# Fitting an antibody Fv to a tyrosine-rich receptor surface

A surface that mixes tyrosine rings, acidic side chains and exposed backbone poses a chemical problem: a binder must cover the rings while satisfying the polar groups it takes away from water. Here that surface belonged to adhesion G-protein coupled receptor G6 of the barnacle Amphibalanus amphitrite. Every structure and outcome below was computed, and none was measured.

Target sequence: MFRLTICLLVLGAALAKPAEKASDKSANHAAALKSEMLHSQKTAIEVGESRGLSDEPQPLPKPTTNSTDLRQMSYFVLNSGQYYFASTNYPNDDYPNYDYFSFVLDTASGYPMEIYCNPFDVESHPNCDYDWLQLDYTKYCGSGAFYYYGTPIVVEFSSDGSITRPGFYCRVTVP

Starting Fv: VH: QVQLQESGPGLVKPSETLSLTCTVSGFSVSDDKLHWVRQAPGKGLEWLGVIYGNDQTNYNTPFTSRLTISVDTSKNQFSLKLSSVTAADTAVYYCARSELFGFDHWGQGTLVTVSS VL: EIVLTQSPDFQSVTPKEKVTITCRASQSIKKALHWYQQKPDQSPKLLIKHASTLESGIPSRFSGSGSGTDFTLTINSLEAEDAATYYCQQAFTPSITFGQGTKLEIK

Numbering is sequential along each chain. Binder residues are marked VH or VL, and unmarked residues belong to the target. Each step was compared with the baseline, the best design up to that point.

## The third loops

In step 1, VH L100F + VL P94F was predicted to improve binding greatly, and both substitutions entered the baseline. VH Leu100 had rested against Glu114, Tyr149 and Pro175. The phenylalanine kept a backbone hydrogen bond to Tyr111 and covered Tyr111, Glu114, Thr173 and Pro175, though it lost Tyr149 in this model. VL Phe94 only grazed Tyr149, where the proline had packed. The broader VH contact was a plausible source of the gain, but neither substitution was tried alone.

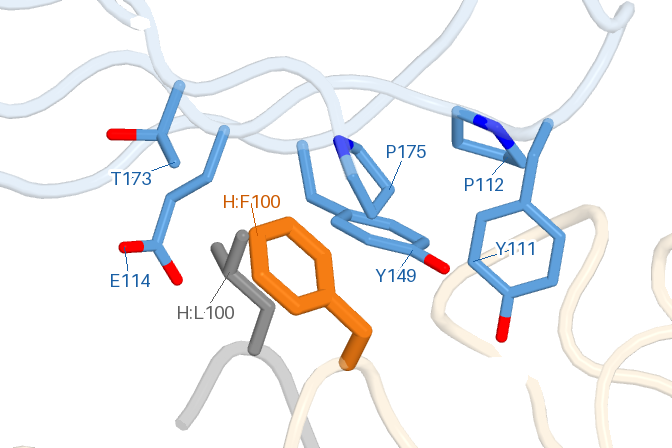
VH L100F near Tyr111, Glu114, Thr173 and Pro175, with the old side chain gray, the new one orange and target residues blue. Throughout, dashed lines are the polar contacts of just the one model drawn; only those that persist from model to model count as bonds in the text.

## CDR-H2 and the VL edge

Step 2, VH Y52F + VL F92D, ranked far lower. VH Phe52 still lay against Tyr147, while VL Asp92 kept only a faint contact with Pro112. The Fv shifted, losing the packing of VL His34 on Tyr111 and the backbone hydrogen bond from VL Ala91 to Tyr149. Either the missing hydroxyl or the added charge could have been responsible.

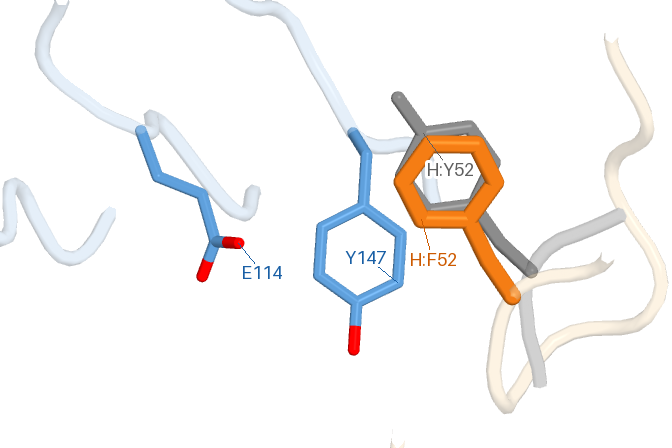
VH Y52F beside Glu114 and Tyr147.

VL K30R, in step 3, was predicted to be helpful and was carried forward. The lysine in CDR-L1 had simply leaned on Gly110, whereas arginine also formed a salt bridge with Asp106. Both side chains are positive, so the advantage probably came from arginine's reach and its broad guanidinium group.

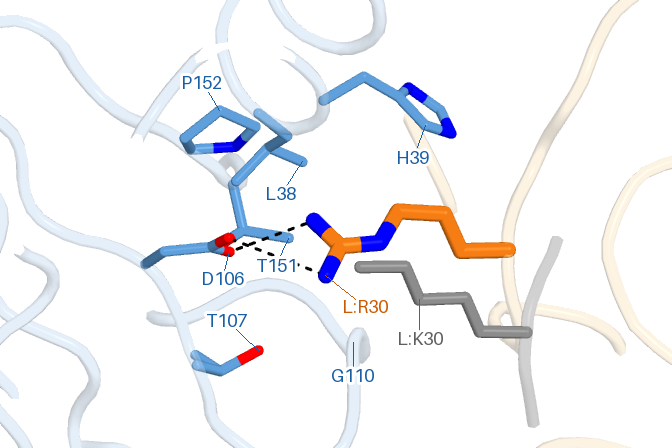
VL K30R with Asp106, Gly110 and their neighbours.

## Around Tyr111

Step 4 introduced VH F100Q, which was predicted to impair binding. Glutamine retained only the Pro175 contact, giving up Tyr111, Glu114 and Thr173 as the Fv moved. A flexible amide seemed a poor replacement for a flat hydrophobic ring spanning several residues.

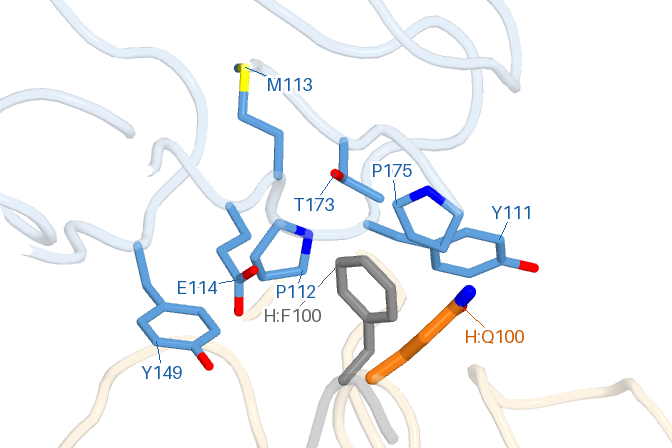
VH F100Q among Tyr111, Glu114, Thr173 and Pro175.

With VL A91Y, step 5 was expected to give a much weaker binder. The alanine's backbone had hydrogen-bonded to Tyr149. Tyrosine instead pressed on Pro112, and in the rearranged complex VH Phe100 lost its hold on Tyr111. There was apparently too little room here for a large ring.

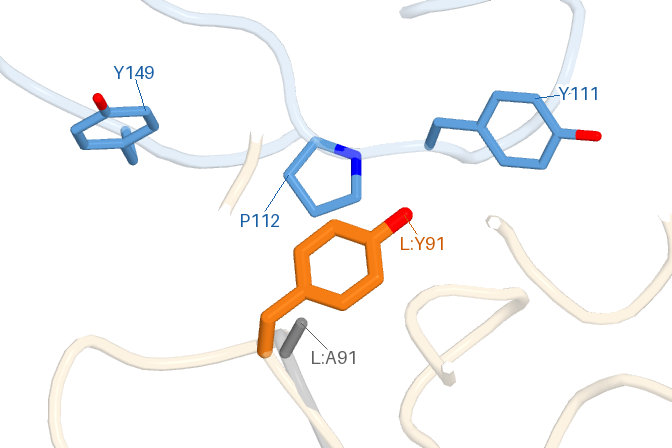
VL A91Y beside Tyr111, Pro112 and Tyr149.

In step 6, VH G102R ranked higher and joined the baseline. The glycine in CDR-H3 had made no lasting contact, and arginine merely brushed Tyr111. Meanwhile VL Ala32 lost contact with Pro112, and VL Phe92 with target Ala31. These contacts did not explain the gain.

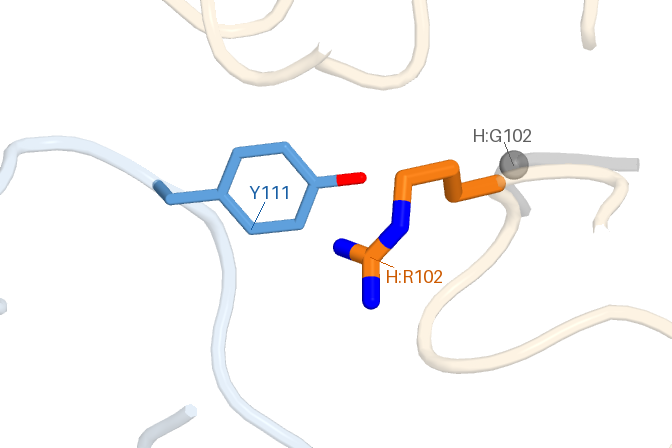
VH G102R next to Tyr111.

## CDR-H2 and Tyr147

Step 7, VH N54F + VH D55G, was predicted to be harmful. VH Asn54 had hydrogen-bonded to the Ala145 backbone and rested on Tyr147, and phenylalanine exchanged both for contact with Tyr116. VH Gly55 lost the aspartate's marginal contact with Arg3. The missing hydrogen bond was a likely cost, although the pairing left that uncertain.

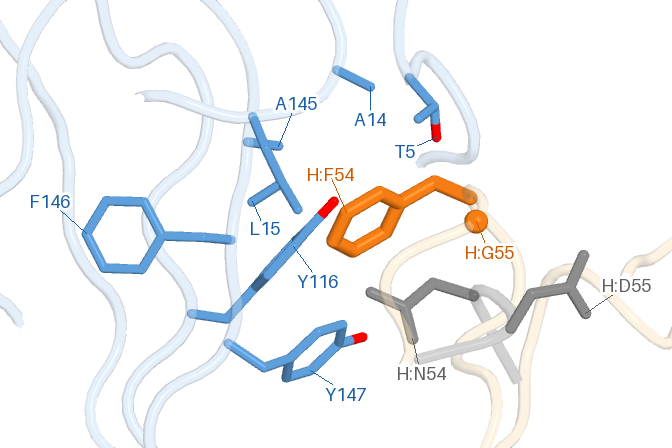
VH N54F + VH D55G near Tyr116, Ala145 and Tyr147.

VH Y52N ranked far lower in step 8. Asparagine still touched Tyr147, but the Fv settled in a different position. Reaching the same partner was evidently not enough, perhaps because a short amide could not supply the tyrosine's broad supporting face.

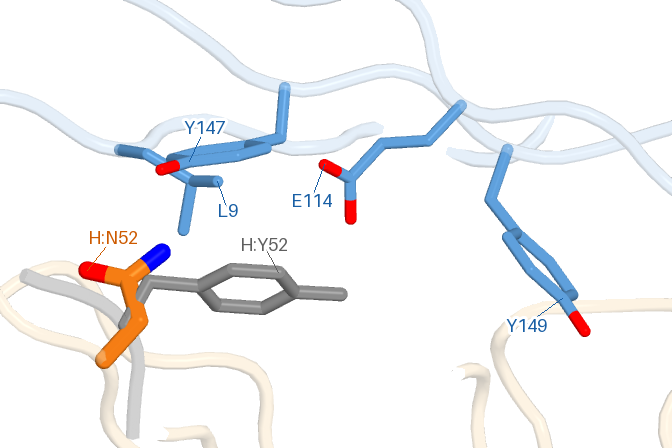
VH Y52N with Glu114, Tyr147 and Tyr149.

Step 9, VH Y52K, was predicted to impair binding severely. The complex could not be modelled with confidence, so no contacts could be assigned to lysine. Removal of the ring that had lain against Tyr147 was one possible cause.

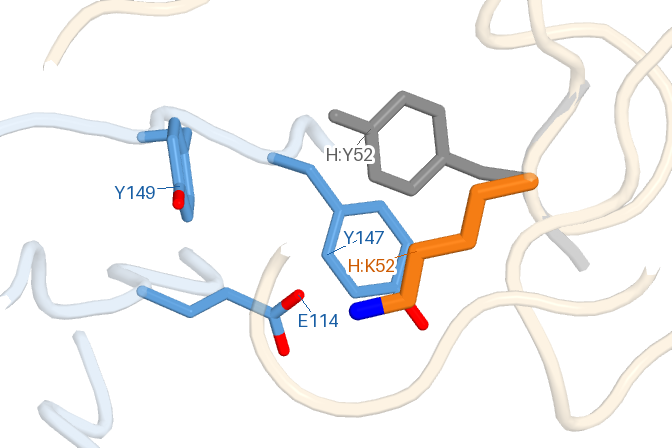
VH Y52K laid onto the earlier design's pose, near Glu114, Tyr147 and Tyr149.

In step 10, the VH L34W + VH N54F variant was expected to be a much weaker binder. Neither leucine nor tryptophan at VH 34 engaged the target, and VH Phe54 found no stable partner in place of Ala145 and Tyr147. The shifted Fv gained VL contacts with Pro112, Tyr148 and Tyr149, which apparently did not compensate.

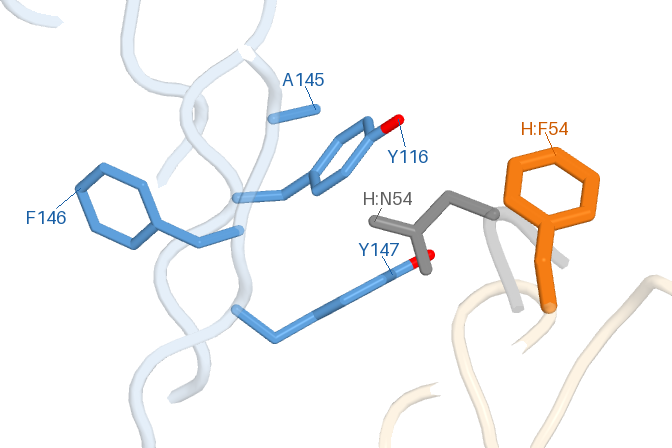
VH N54F beside Tyr116, Ala145, Phe146 and Tyr147.

## The two flanks of the site

Step 11 combined VH Y52R + VL R30N and ranked far lower. VH Arg52 stayed against Tyr147 and gained a salt bridge to Glu114. VL Asn30 hydrogen-bonded to the Gly110 backbone but lost the bridge to Asp106. The two effects could not be separated, though the new bridge may have added little because VH Lys33 already paired with Glu114.

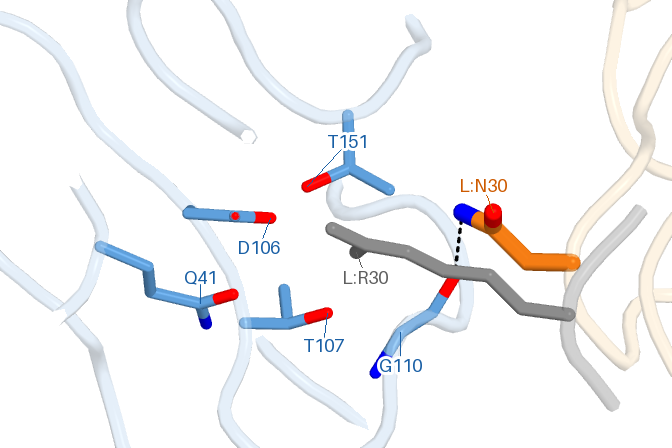
VL R30N near Asp106 and Gly110.

VL F92Y, in step 12, was predicted to be harmless but no real improvement, leaving the baseline unchanged. Packing against Lys34 gave way to a hydrogen bond with the Thr151 backbone, seemingly an even exchange.

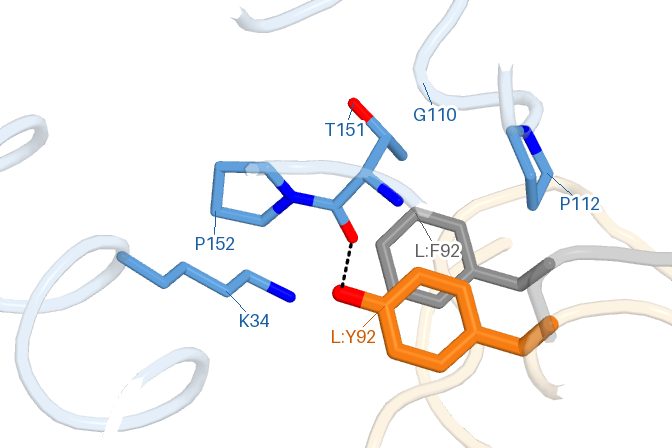
VL F92Y with Lys34, Pro112 and Thr151.

In step 13, VH N54F alone was predicted to be very harmful. The Ala145 hydrogen bond and Tyr147 packing disappeared, the ring made no steady contact, and the Fv moved. This substitution could therefore have accounted for step 10 by itself. The milder loss in step 7 suggested that a neighbouring glycine helped the loop accommodate the ring.

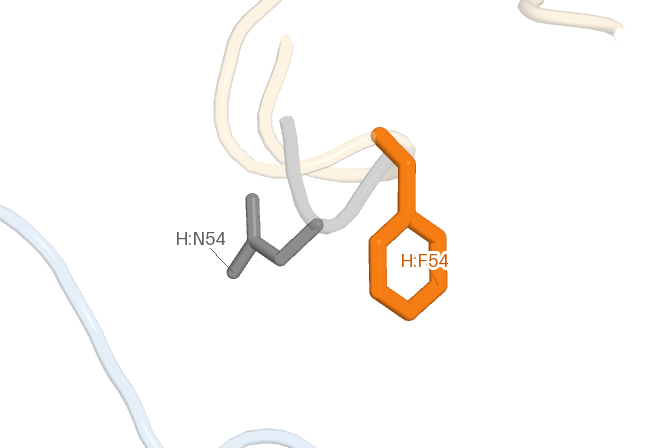
VH N54F with the old binder laid onto the new pose and no target residue close enough to draw.

Step 14, VH R102Y + VL F92Y, ranked lower. VH Tyr102 skimmed Tyr111 much as arginine had, and VL Tyr92 again traded Lys34 for the Thr151 backbone. The Fv shifted, and packing was lost between VH Phe100 and Glu114 and between VL Ala91 and Tyr111. Since VL F92Y alone had been neutral, replacing the arginine was the likelier cause.

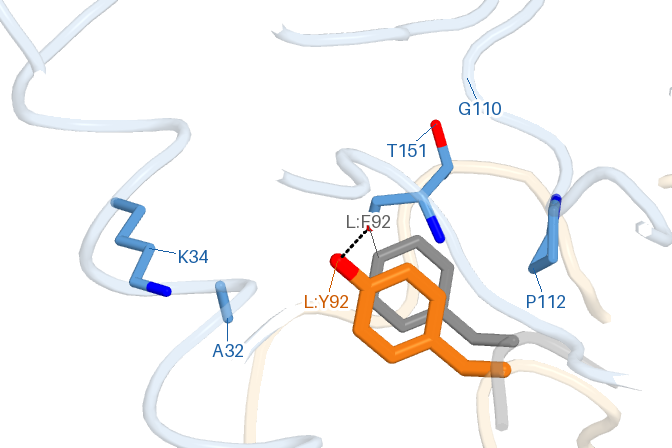
VL F92Y among Lys34, Gly110, Pro112 and Thr151.

VH Q56I was predicted to impair binding in step 15. Glutamine had both packed against Tyr147 and hydrogen-bonded to its backbone. Isoleucine spread across Ala145, Phe146 and Tyr147, but its side chain could not form that bond. As the Fv moved, VH Asn54 also switched its hydrogen bonding from the Ala145 backbone to Tyr116 and Tyr147. The extra hydrophobic contact appeared to be worth less than the original backbone bonds.

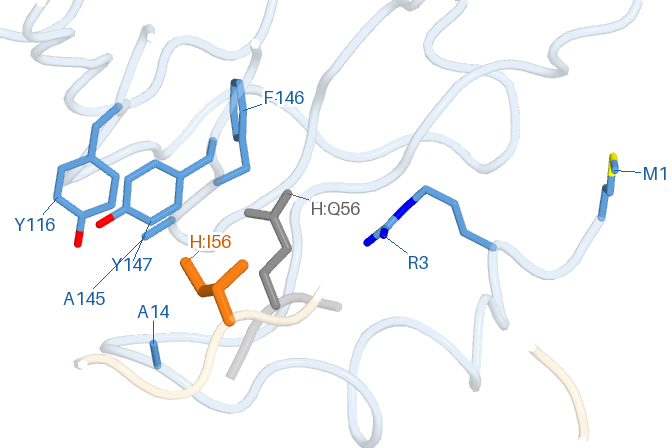
VH Q56I near Tyr116, Ala145, Phe146 and Tyr147.

## The whole interface

The best design was the baseline set in step 6, carrying VH L100F + VH G102R + VL K30R + VL P94F. It ranked far higher than the start, and its interface was modelled with confidence.

Final Fv: VH: QVQLQESGPGLVKPSETLSLTCTVSGFSVSDDKLHWVRQAPGKGLEWLGVIYGNDQTNYNTPFTSRLTISVDTSKNQFSLKLSSVTAADTAVYYCARSEFFRFDHWGQGTLVTVSS VL: EIVLTQSPDFQSVTPKEKVTITCRASQSIRKALHWYQQKPDQSPKLLIKHASTLESGIPSRFSGSGSGTDFTLTINSLEAEDAATYYCQQAFTFSITFGQGTKLEIK

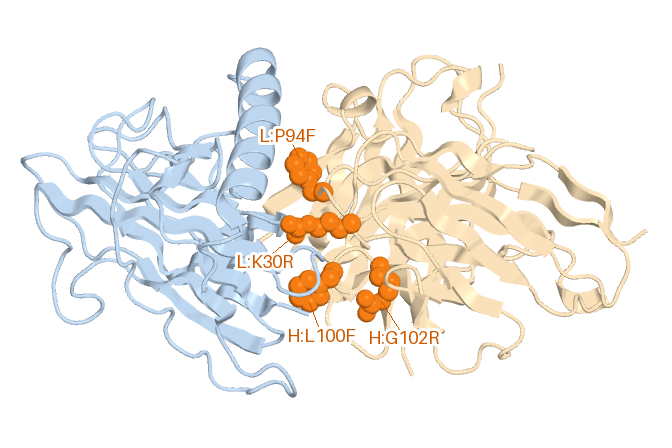
The final complex, with the target pale blue, the binder pale orange and side chains that differ from the start as orange spheres.

The predictions favored a binder that enclosed Tyr111 and Tyr149, with an aromatic ring at VH 100 and a small residue at VL 91. VH Phe101, VL Ala32, VL His34 and VL His50 completed this core but were never varied. Along Ala145 and Tyr147, the preferred residues were tyrosine at VH 52 and amides at VH 54 and VH 56 that could hydrogen-bond to the target's backbone.

Positive side chains met the acids, with VH Lys33 at Glu114 and VL Arg30 at Asp106. Arginine was also favored at VH 102, for unclear reasons, while VL 92 accepted phenylalanine or tyrosine. The predictions argued against adding bulk at VL 91, replacing the rings at VH 52 or VH 100 with flexible polar side chains, and trading the CDR-H2 amides for hydrophobic residues.